The target is a Suppressor of fused-like domain-containing protein from Bacteroidota: MELIKHIEKYLGVITKGESISHEKDQKFLFAKFRDLPIENVTTYTSLGLSNHVLAIKDDKNVRIEILFSIYTEQESERVTDLLFYVANKIIDKHKFPLRGQIIDIPESILEDSSLTSLYVSIPVFFDENFAVLKGTNPDTVFAWLFPIYKEEKDFIVKHGWSKFEDILENGECDFWDLNRENIDL

The starting design is a 71-residue minibinder: MSDDDDNDYDPPIDEIIRRAAANPESSPVAYLLGIESPDPAEAVRAAFDKLRGVRERVLDDLRRGERPRRR

Here is the predicted structure of the unmutated complex.
Amino acid sequence: MELIKHIEKYLGVITKGESISHEKDQKFLFAKFRDLPIENVTTYTSLGLSNHVLAIKDDKNVRIEILFSIYTEQESERVTDLLFYVANKIIDKHKFPLRGQIIDIPESILEDSSLTSLYVSIPVFFDENFAVLKGTNPDTVFAWLFPIYKEEKDFIVKHGWSKFEDILENGECDFWDLNRENIDL
Amino acid sequence: MSDDDDNDYDPPIDEIIRRAAANPESSPVAYLLGIESPDPAEAVRAAFDKLRGVRERVLDDLRRGERPRRR
Repeated sequence: MELIKHIEKYLGVITKGESISHEKDQKFLFAKFRDLPIENVTTYTSLGLSNHVLAIKDDKNVRIEILFSIYTEQESERVTDLLFYVANKIIDKHKFPLRGQIIDIPESILEDSSLTSLYVSIPVFFDENFAVLKGTNPDTVFAWLFPIYKEEKDFIVKHGWSKFEDILENGECDFWDLNRENIDL
Repeated sequence: MSDDDDNDYDPPIDEIIRRAAANPESSPVAYLLGIESPDPAEAVRAAFDKLRGVRERVLDDLRRGERPRRR
């Protein structure tokens, strides 16, 4: 209900021509924001995924919108296909993964990229108050999804997400590049 | 066999997720973030603090690009 106001307050005005829809699910869209959070990066934000109440465990529920960010030059129809694949998978399962969990993606969606999965994180590039839209029931959380390689997934499974995030904190990762180098683990 | 067995959410079970789940007082927000705090605001702050270096590096890039590009 106040979703649009919340997004526009922190991310910018939603331009009508930058909304992406899918014929399969008419209940949500994606908005694009160019040069956000930094120059030459495009951030996609779902609009209306939070109309679904999702389980994060059998006894806890959440509403979710997702963010995905890449270099603007890497925008493609395959990226939009990925975003709708992920959103529809979440809706069909009625579940959202926890921070530190991983969403596998079909090999063919990202063309020549060898990235295999999406890591579930929080949108740390924006104001802390953006991350949660209060007043919905349950609250709406904005989740940042970024692509990872198989080796990074294997590390997370073996050593835990907290150690993975320690490495991110102390190293360098080009989160926006679909062809980035593996993180030094 | 069946390809329907792909469950992308379940395989990576993390210890900190298990600890957060054991706290019955956790809000859905804290639980989602894997934080051992019953306070949603504290949980969000802790998650942001965990990735402070990532945040600061991105903000430094924004600050360096603040001015228009030179011609």

The binder's opening loop lies along target Lys93, Lys95 and Pro97, and helix 2 meets target Ile56, Phe96 and Leu98. Helix 3 covers a hydrophobic stretch of the target from Ile122 to Phe125, bordered by acidic Glu165, Asp166 and Glu169. All structures and outcomes here are computed, not measured, with designs judged at their predicted interfaces. Mutations are always in the binder, and each mutant is built from and compared with the best design so far.

## Mutant 1

What do N7F in the opening loop and R52E, V54L and L59Q in helix 3 do together?

Result: The mutant ranks far worse. Of the original residues, only Val54 makes substantial contact, resting on target Leu168 and Phe175. Leucine might crowd that spot, but no reliable binding mode emerges, so the cause remains open.

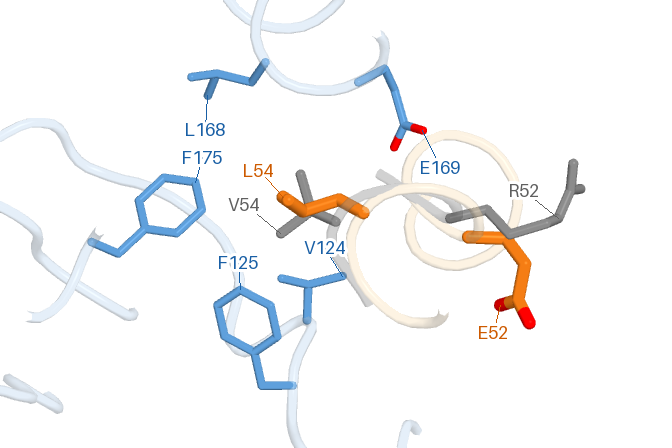
V54L and R52E near target Leu168, Glu169 and Phe175, with old side chains gray, new ones orange and target residues blue. Each close-up shows one of several predicted models, with close polar atoms joined by dashes; some don't hold up in repeat predictions, and the text doesn't count them.

## Mutant 2

Does lengthening an acid in helix 3, D61E, matter?

Result: Predicted affinity rises, and D61E is kept. Asp61 only grazes target Ile38, whereas glutamate lies against it, probably thanks to the reach of its extra methylene.

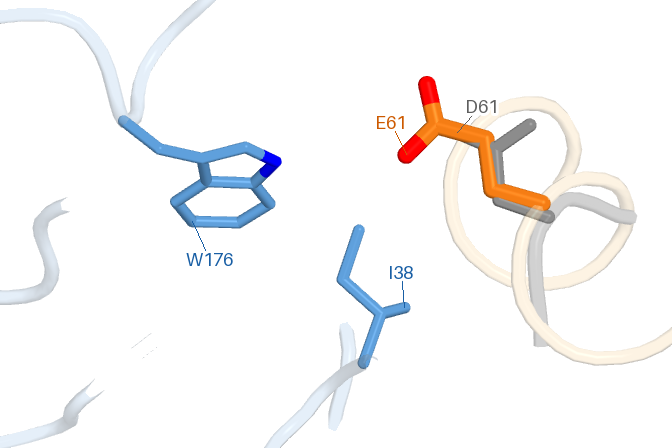
D61E beside target Ile38 and Trp176.

## Mutant 3

How does P12N in the opening loop fare?

Result: It is predicted to be severely damaging, and the complex cannot be modelled with confidence. Pro12 only brushes target Gln101, so contacts do not explain this. Its rigid ring may help shape the loop.

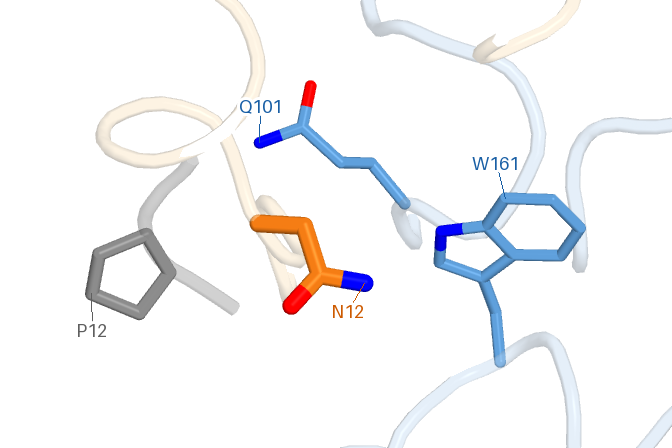
P12N, laid onto the earlier pose, near target Gln101 and Trp161.

## Mutant 4

What follows from exchanging one base for another in helix 3, K50R?

Result: Predicted affinity falls. Arginine keeps lysine's bonds to target Ser162 and Asp166 and adds a salt bridge to Glu165. However, it loses packing against target Trp161 and Glu165 and brings positive charge near target Arg99, which may outweigh the gain.

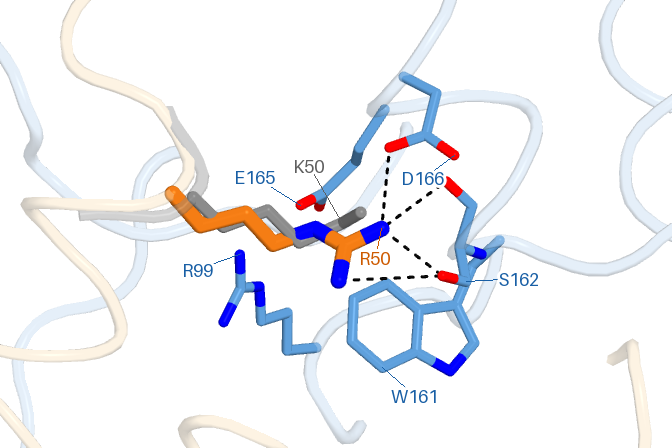
K50R among target Arg99, Ser162, Glu165 and Asp166.

## Mutant 5

What happens with Y9W in the opening loop and Y31L in helix 2?

Result: The mutant ranks better, and both mutations carry forward. Trp9 gives up tyrosine's hydrogen bond to the target Lys95 backbone but extends its packing to target Lys89 and Ile90. Leu31 holds on to target Ile56 and Lys60 while leaving Lys57 and Leu98. The broader indole ring is a plausible contributor, though neither mutation is tested alone.

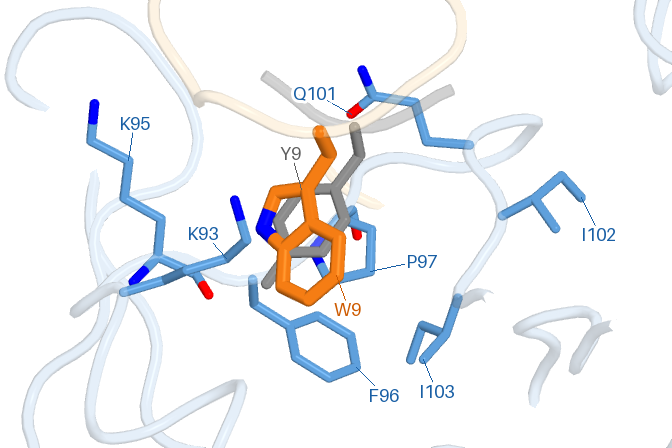
Y9W beside target Lys93, Lys95, Pro97 and Ile103.

## Mutant 6

How do L33M in helix 2 and R55L in helix 3 affect the design?

Result: Predicted affinity decreases sharply. Met33 preserves leucine's contacts with target Arg99 and Ile122. Leu55 rests on target Phe125 but cannot make arginine's hydrogen bonds to the target backbone at Val124 and Phe126, the likelier source of the loss.

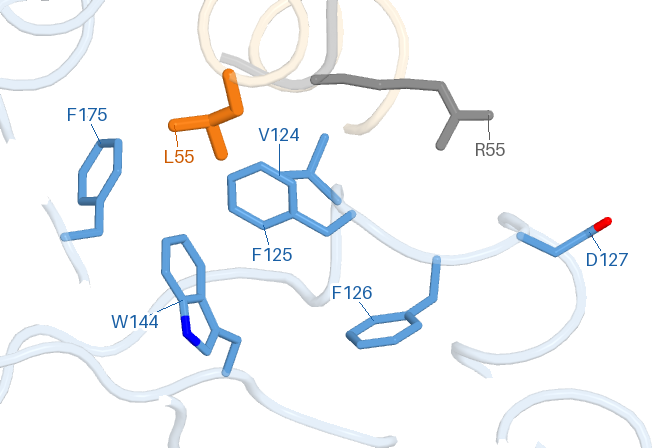
R55L beside target Val124, Phe125 and Phe126.

## Mutant 7

What comes of pairing P24N, in the loop before helix 2, with R57V in helix 3?

Result: The pair ranks far worse and yields no dependable placement. Beforehand, the Pro24 backbone bonds to target Lys60, and Arg57 bonds to the target backbone at Leu168, Glu169 and Gly171. Valine's side chain cannot donate hydrogen bonds, though losing proline's stiffness may also matter.

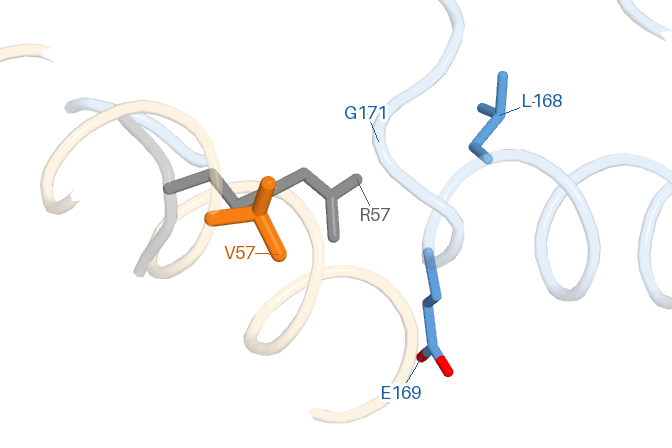
R57V near target Leu168, Glu169 and Gly171.

## Mutant 8

How does helix 3 respond to F48M and L51K?

Result: Predicted affinity falls steeply, and the binder shifts position. Met48 lacks phenylalanine's contacts with target Val124 and Asp127. Lys51, like leucine, touches target Val124, and it gains salt bridges to Glu165 and Glu169, but it sits near target Arg99. Lost aromatic packing and charge repulsion could both contribute.

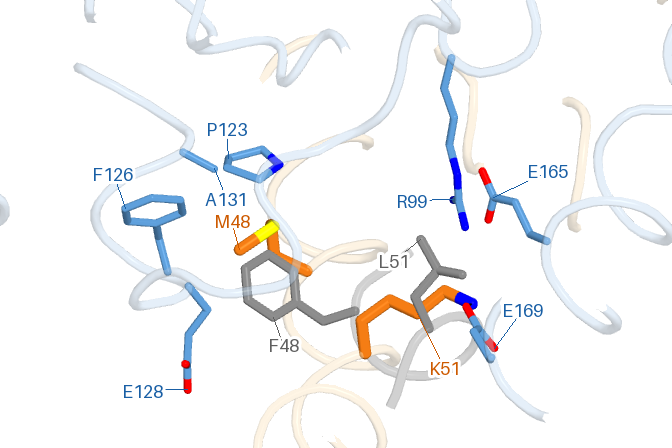
F48M and L51K among target Arg99, Glu128, Glu165 and Glu169.

## Mutant 9

What is the effect of W9R and R67Q in the terminal loops, with L51P and R57S in helix 3?

Result: The set is predicted to be highly damaging, with no trustworthy bound structure. It removes Trp9's ring from around target Pro97, Leu51's side chain from target Val124, Arg57's backbone-binding group and Arg67's salt bridge to target Asp174. Proline may also disrupt the helix, and these causes cannot be separated.

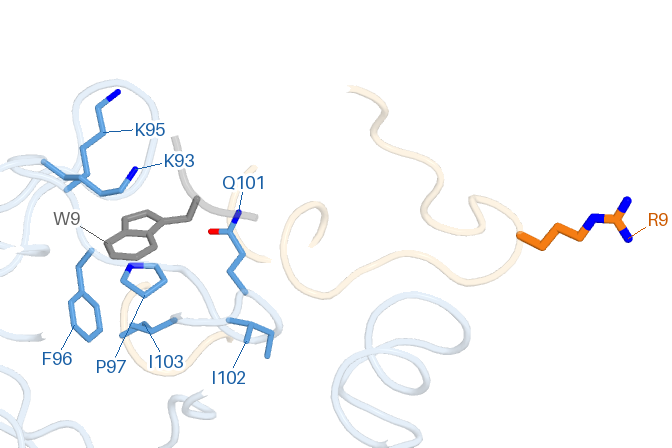
W9R, superposed on the earlier pose, near target Lys93, Lys95 and Pro97.

## Mutant 10

Where do N7G in the opening loop and K50W in helix 3 leave the design?

Result: It ranks worse. Gly7 loses asparagine's hydrogen bond to target Gln101. Trp50 lies against target Arg99 and Ser162 but forfeits lysine's hydrogen bonds to Ser162 and salt bridge to Asp166. Bulk seems a poor substitute for these polar links.

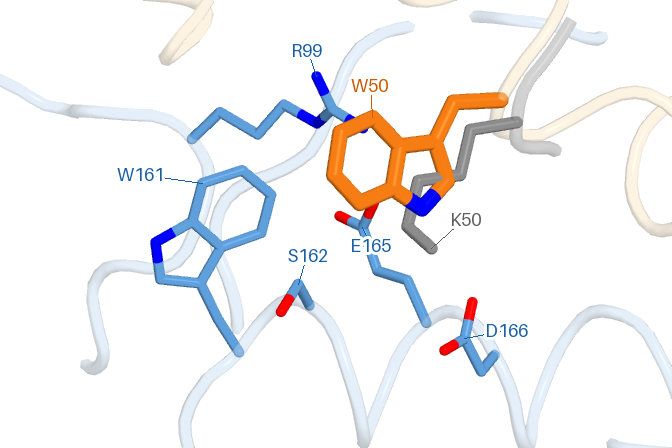
K50W among target Arg99, Ser162 and Asp166.

## Mutant 11

What about S26V in a loop, L33F in helix 2, and A41K and K50R in helix 3?

Result: Predicted affinity increases, and all four are retained. Val26 keeps the backbone bond to target Lys60 and adds packing there. Phe33 reaches beyond leucine's partner, target Ile122, to Ala131 and Val141. Ala41 scarcely meets the target, and Lys41 has no stable contact. Arg50 again bonds to target Ser162 and Asp166 near Arg99. Since K50R alone ranks worse, the added hydrophobic packing may be compensating for it.

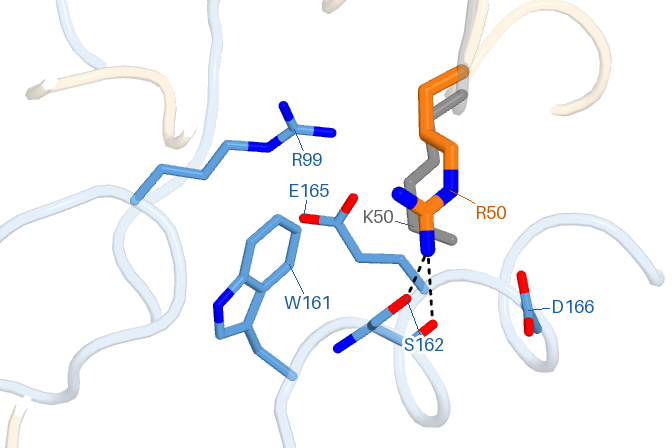
K50R near target Arg99, Ser162 and Asp166.

## Mutant 12

How do P12S in the opening loop and L51R in helix 3 perform?

Result: Together they rank far worse. Ser12 loses proline's faint contact with target Gln101. Arg51 forms salt bridges to target Glu165, Asp166 and Glu169, yet abandons Ile122 and approaches Arg99. This echoes L51K, but P12N shows that replacing the proline can be costly by itself.

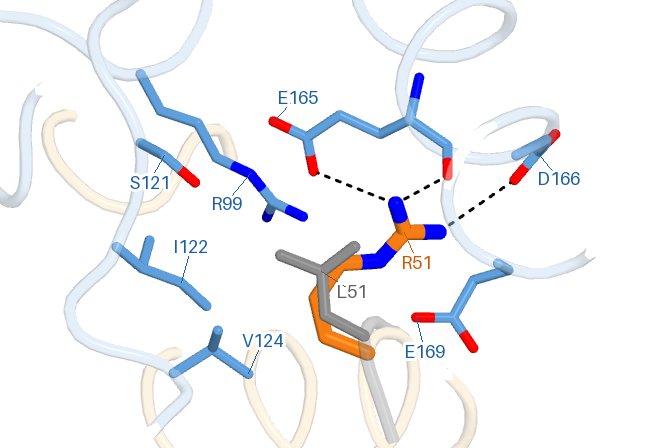
L51R among target Arg99, Ile122, Glu165 and Glu169.

## Mutant 13

What do P28L and F33L in helix 2 do alongside F48Y and L62Y in helix 3?

Result: Predicted affinity decreases greatly. Leu28 trades target Lys60 for Ile56, Asn61, Val62 and Phe96, while Leu33 loses the ring's packing on target Ile122, Ala131 and Val141. Tyr48 adds hydrogen bonds to the target backbone, and Tyr62 settles on target Ile38 and Glu39, where leucine makes little contact. The loss at binder position 33 may count, but contacts alone do not explain so large a drop.

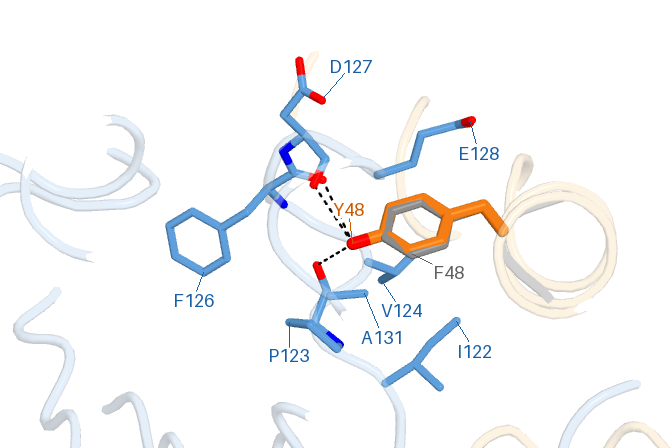
F48Y beside target Pro123, Phe126 and Asp127.

## Mutant 14

What follows from A20G in helix 1, N23S and P24Q in the next loop, and V44A in helix 3?

Result: The combination is predicted to be very damaging. Ala44 falls short of valine's packing on target Glu128 and Ala131, and binder Phe33 also loses Ala131. The other mutated positions change their contacts little, but binder Val26 stops packing against target Lys60. Adding glycine and removing proline may loosen this region.

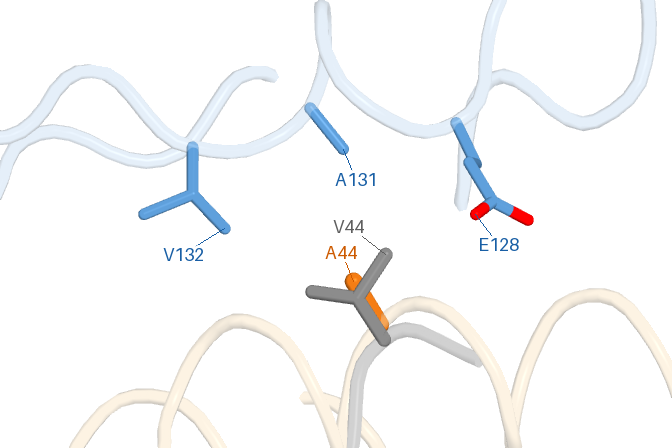
V44A near target Glu128, Ala131 and Val132.

## Mutant 15

How do the loop mutations S2D, D10S and V26A combine with L51F in helix 3?

Result: The mutant ranks far worse. Binder position 2 has no lasting contact either way. Ser10 loses aspartate's salt bridge to target Lys153, and Ala26 nearly lets go of target Lys60. Phe51 keeps leucine's partners and adds target Leu168, so the loop losses may be responsible, although crowding by the ring is possible.

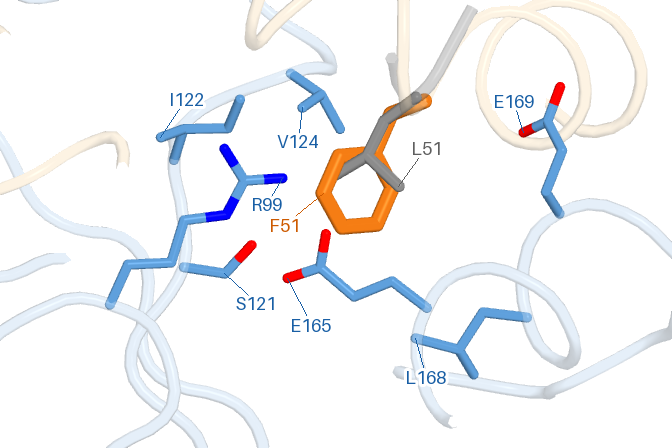
L51F among target Ile122, Val124, Glu165 and Leu168.

## Mutant 16

Does a larger side chain in helix 2, L32W, make a difference?

Result: It is predicted to be tolerated, ranking about the same, and Leu32 stays. Tryptophan keeps leucine's contacts with target Ile56, Phe96, Leu98 and Val141 and adds others, including Ile64 and Ala143. Packing lost at binder Val44 and Ala47 may offset that gain.

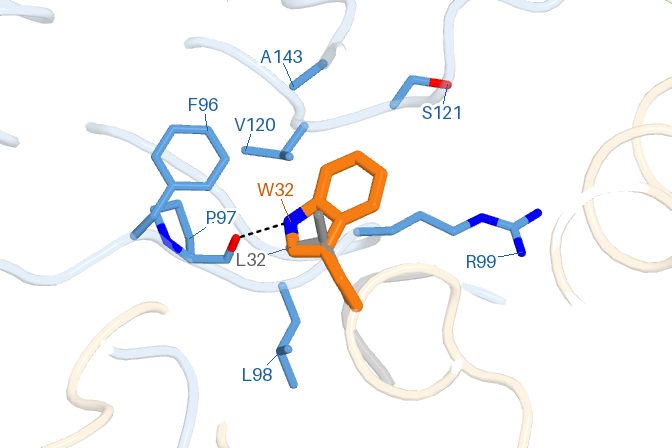
L32W among target Phe96, Leu98, Arg99 and Ala143.

## The final design

Mutant 11 is the overall best and ranks far better than the start. It carries Y9W, S26V, Y31L, L33F, A41K, K50R and D61E: MSDDDDNDWDPPIDEIIRRAAANPEVSPVALLFGIESPDPKEAVRAAFDRLRGVRERVLDELRRGERPRRR

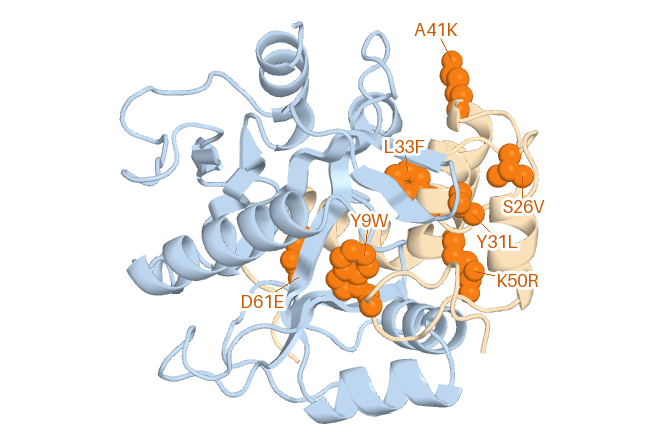
The final complex, with the target pale blue, the binder pale orange and side chains that differ from the start as orange spheres.

## What this target wants

The predictions favor broad hydrophobic packing. Binder Trp9 lies on target Pro97 and Ile103, Val26 on target Lys60, and Leu32 on target Phe96 and Leu98, where tryptophan also fits. Binder Phe33, Val44, Phe48 and Leu51 together cover target Ile122, Val124 and Ala131.

Around this core, they favor arginines at binder positions 55 and 57 to bond to the target backbone, and a base at 50 for target Ser162 and Asp166, with lysine ahead in the direct comparison. Single mutations also support proline at 12 and glutamate at 61. Most other preferences are inferred from combined mutations and are less certain.

The predictions argue against positive charge at binder position 51, near target Arg99, against trimming side chains that pack well, and against removing the backbone-binding arginines. Extra salt bridges or contacts do not by themselves ensure higher predicted affinity.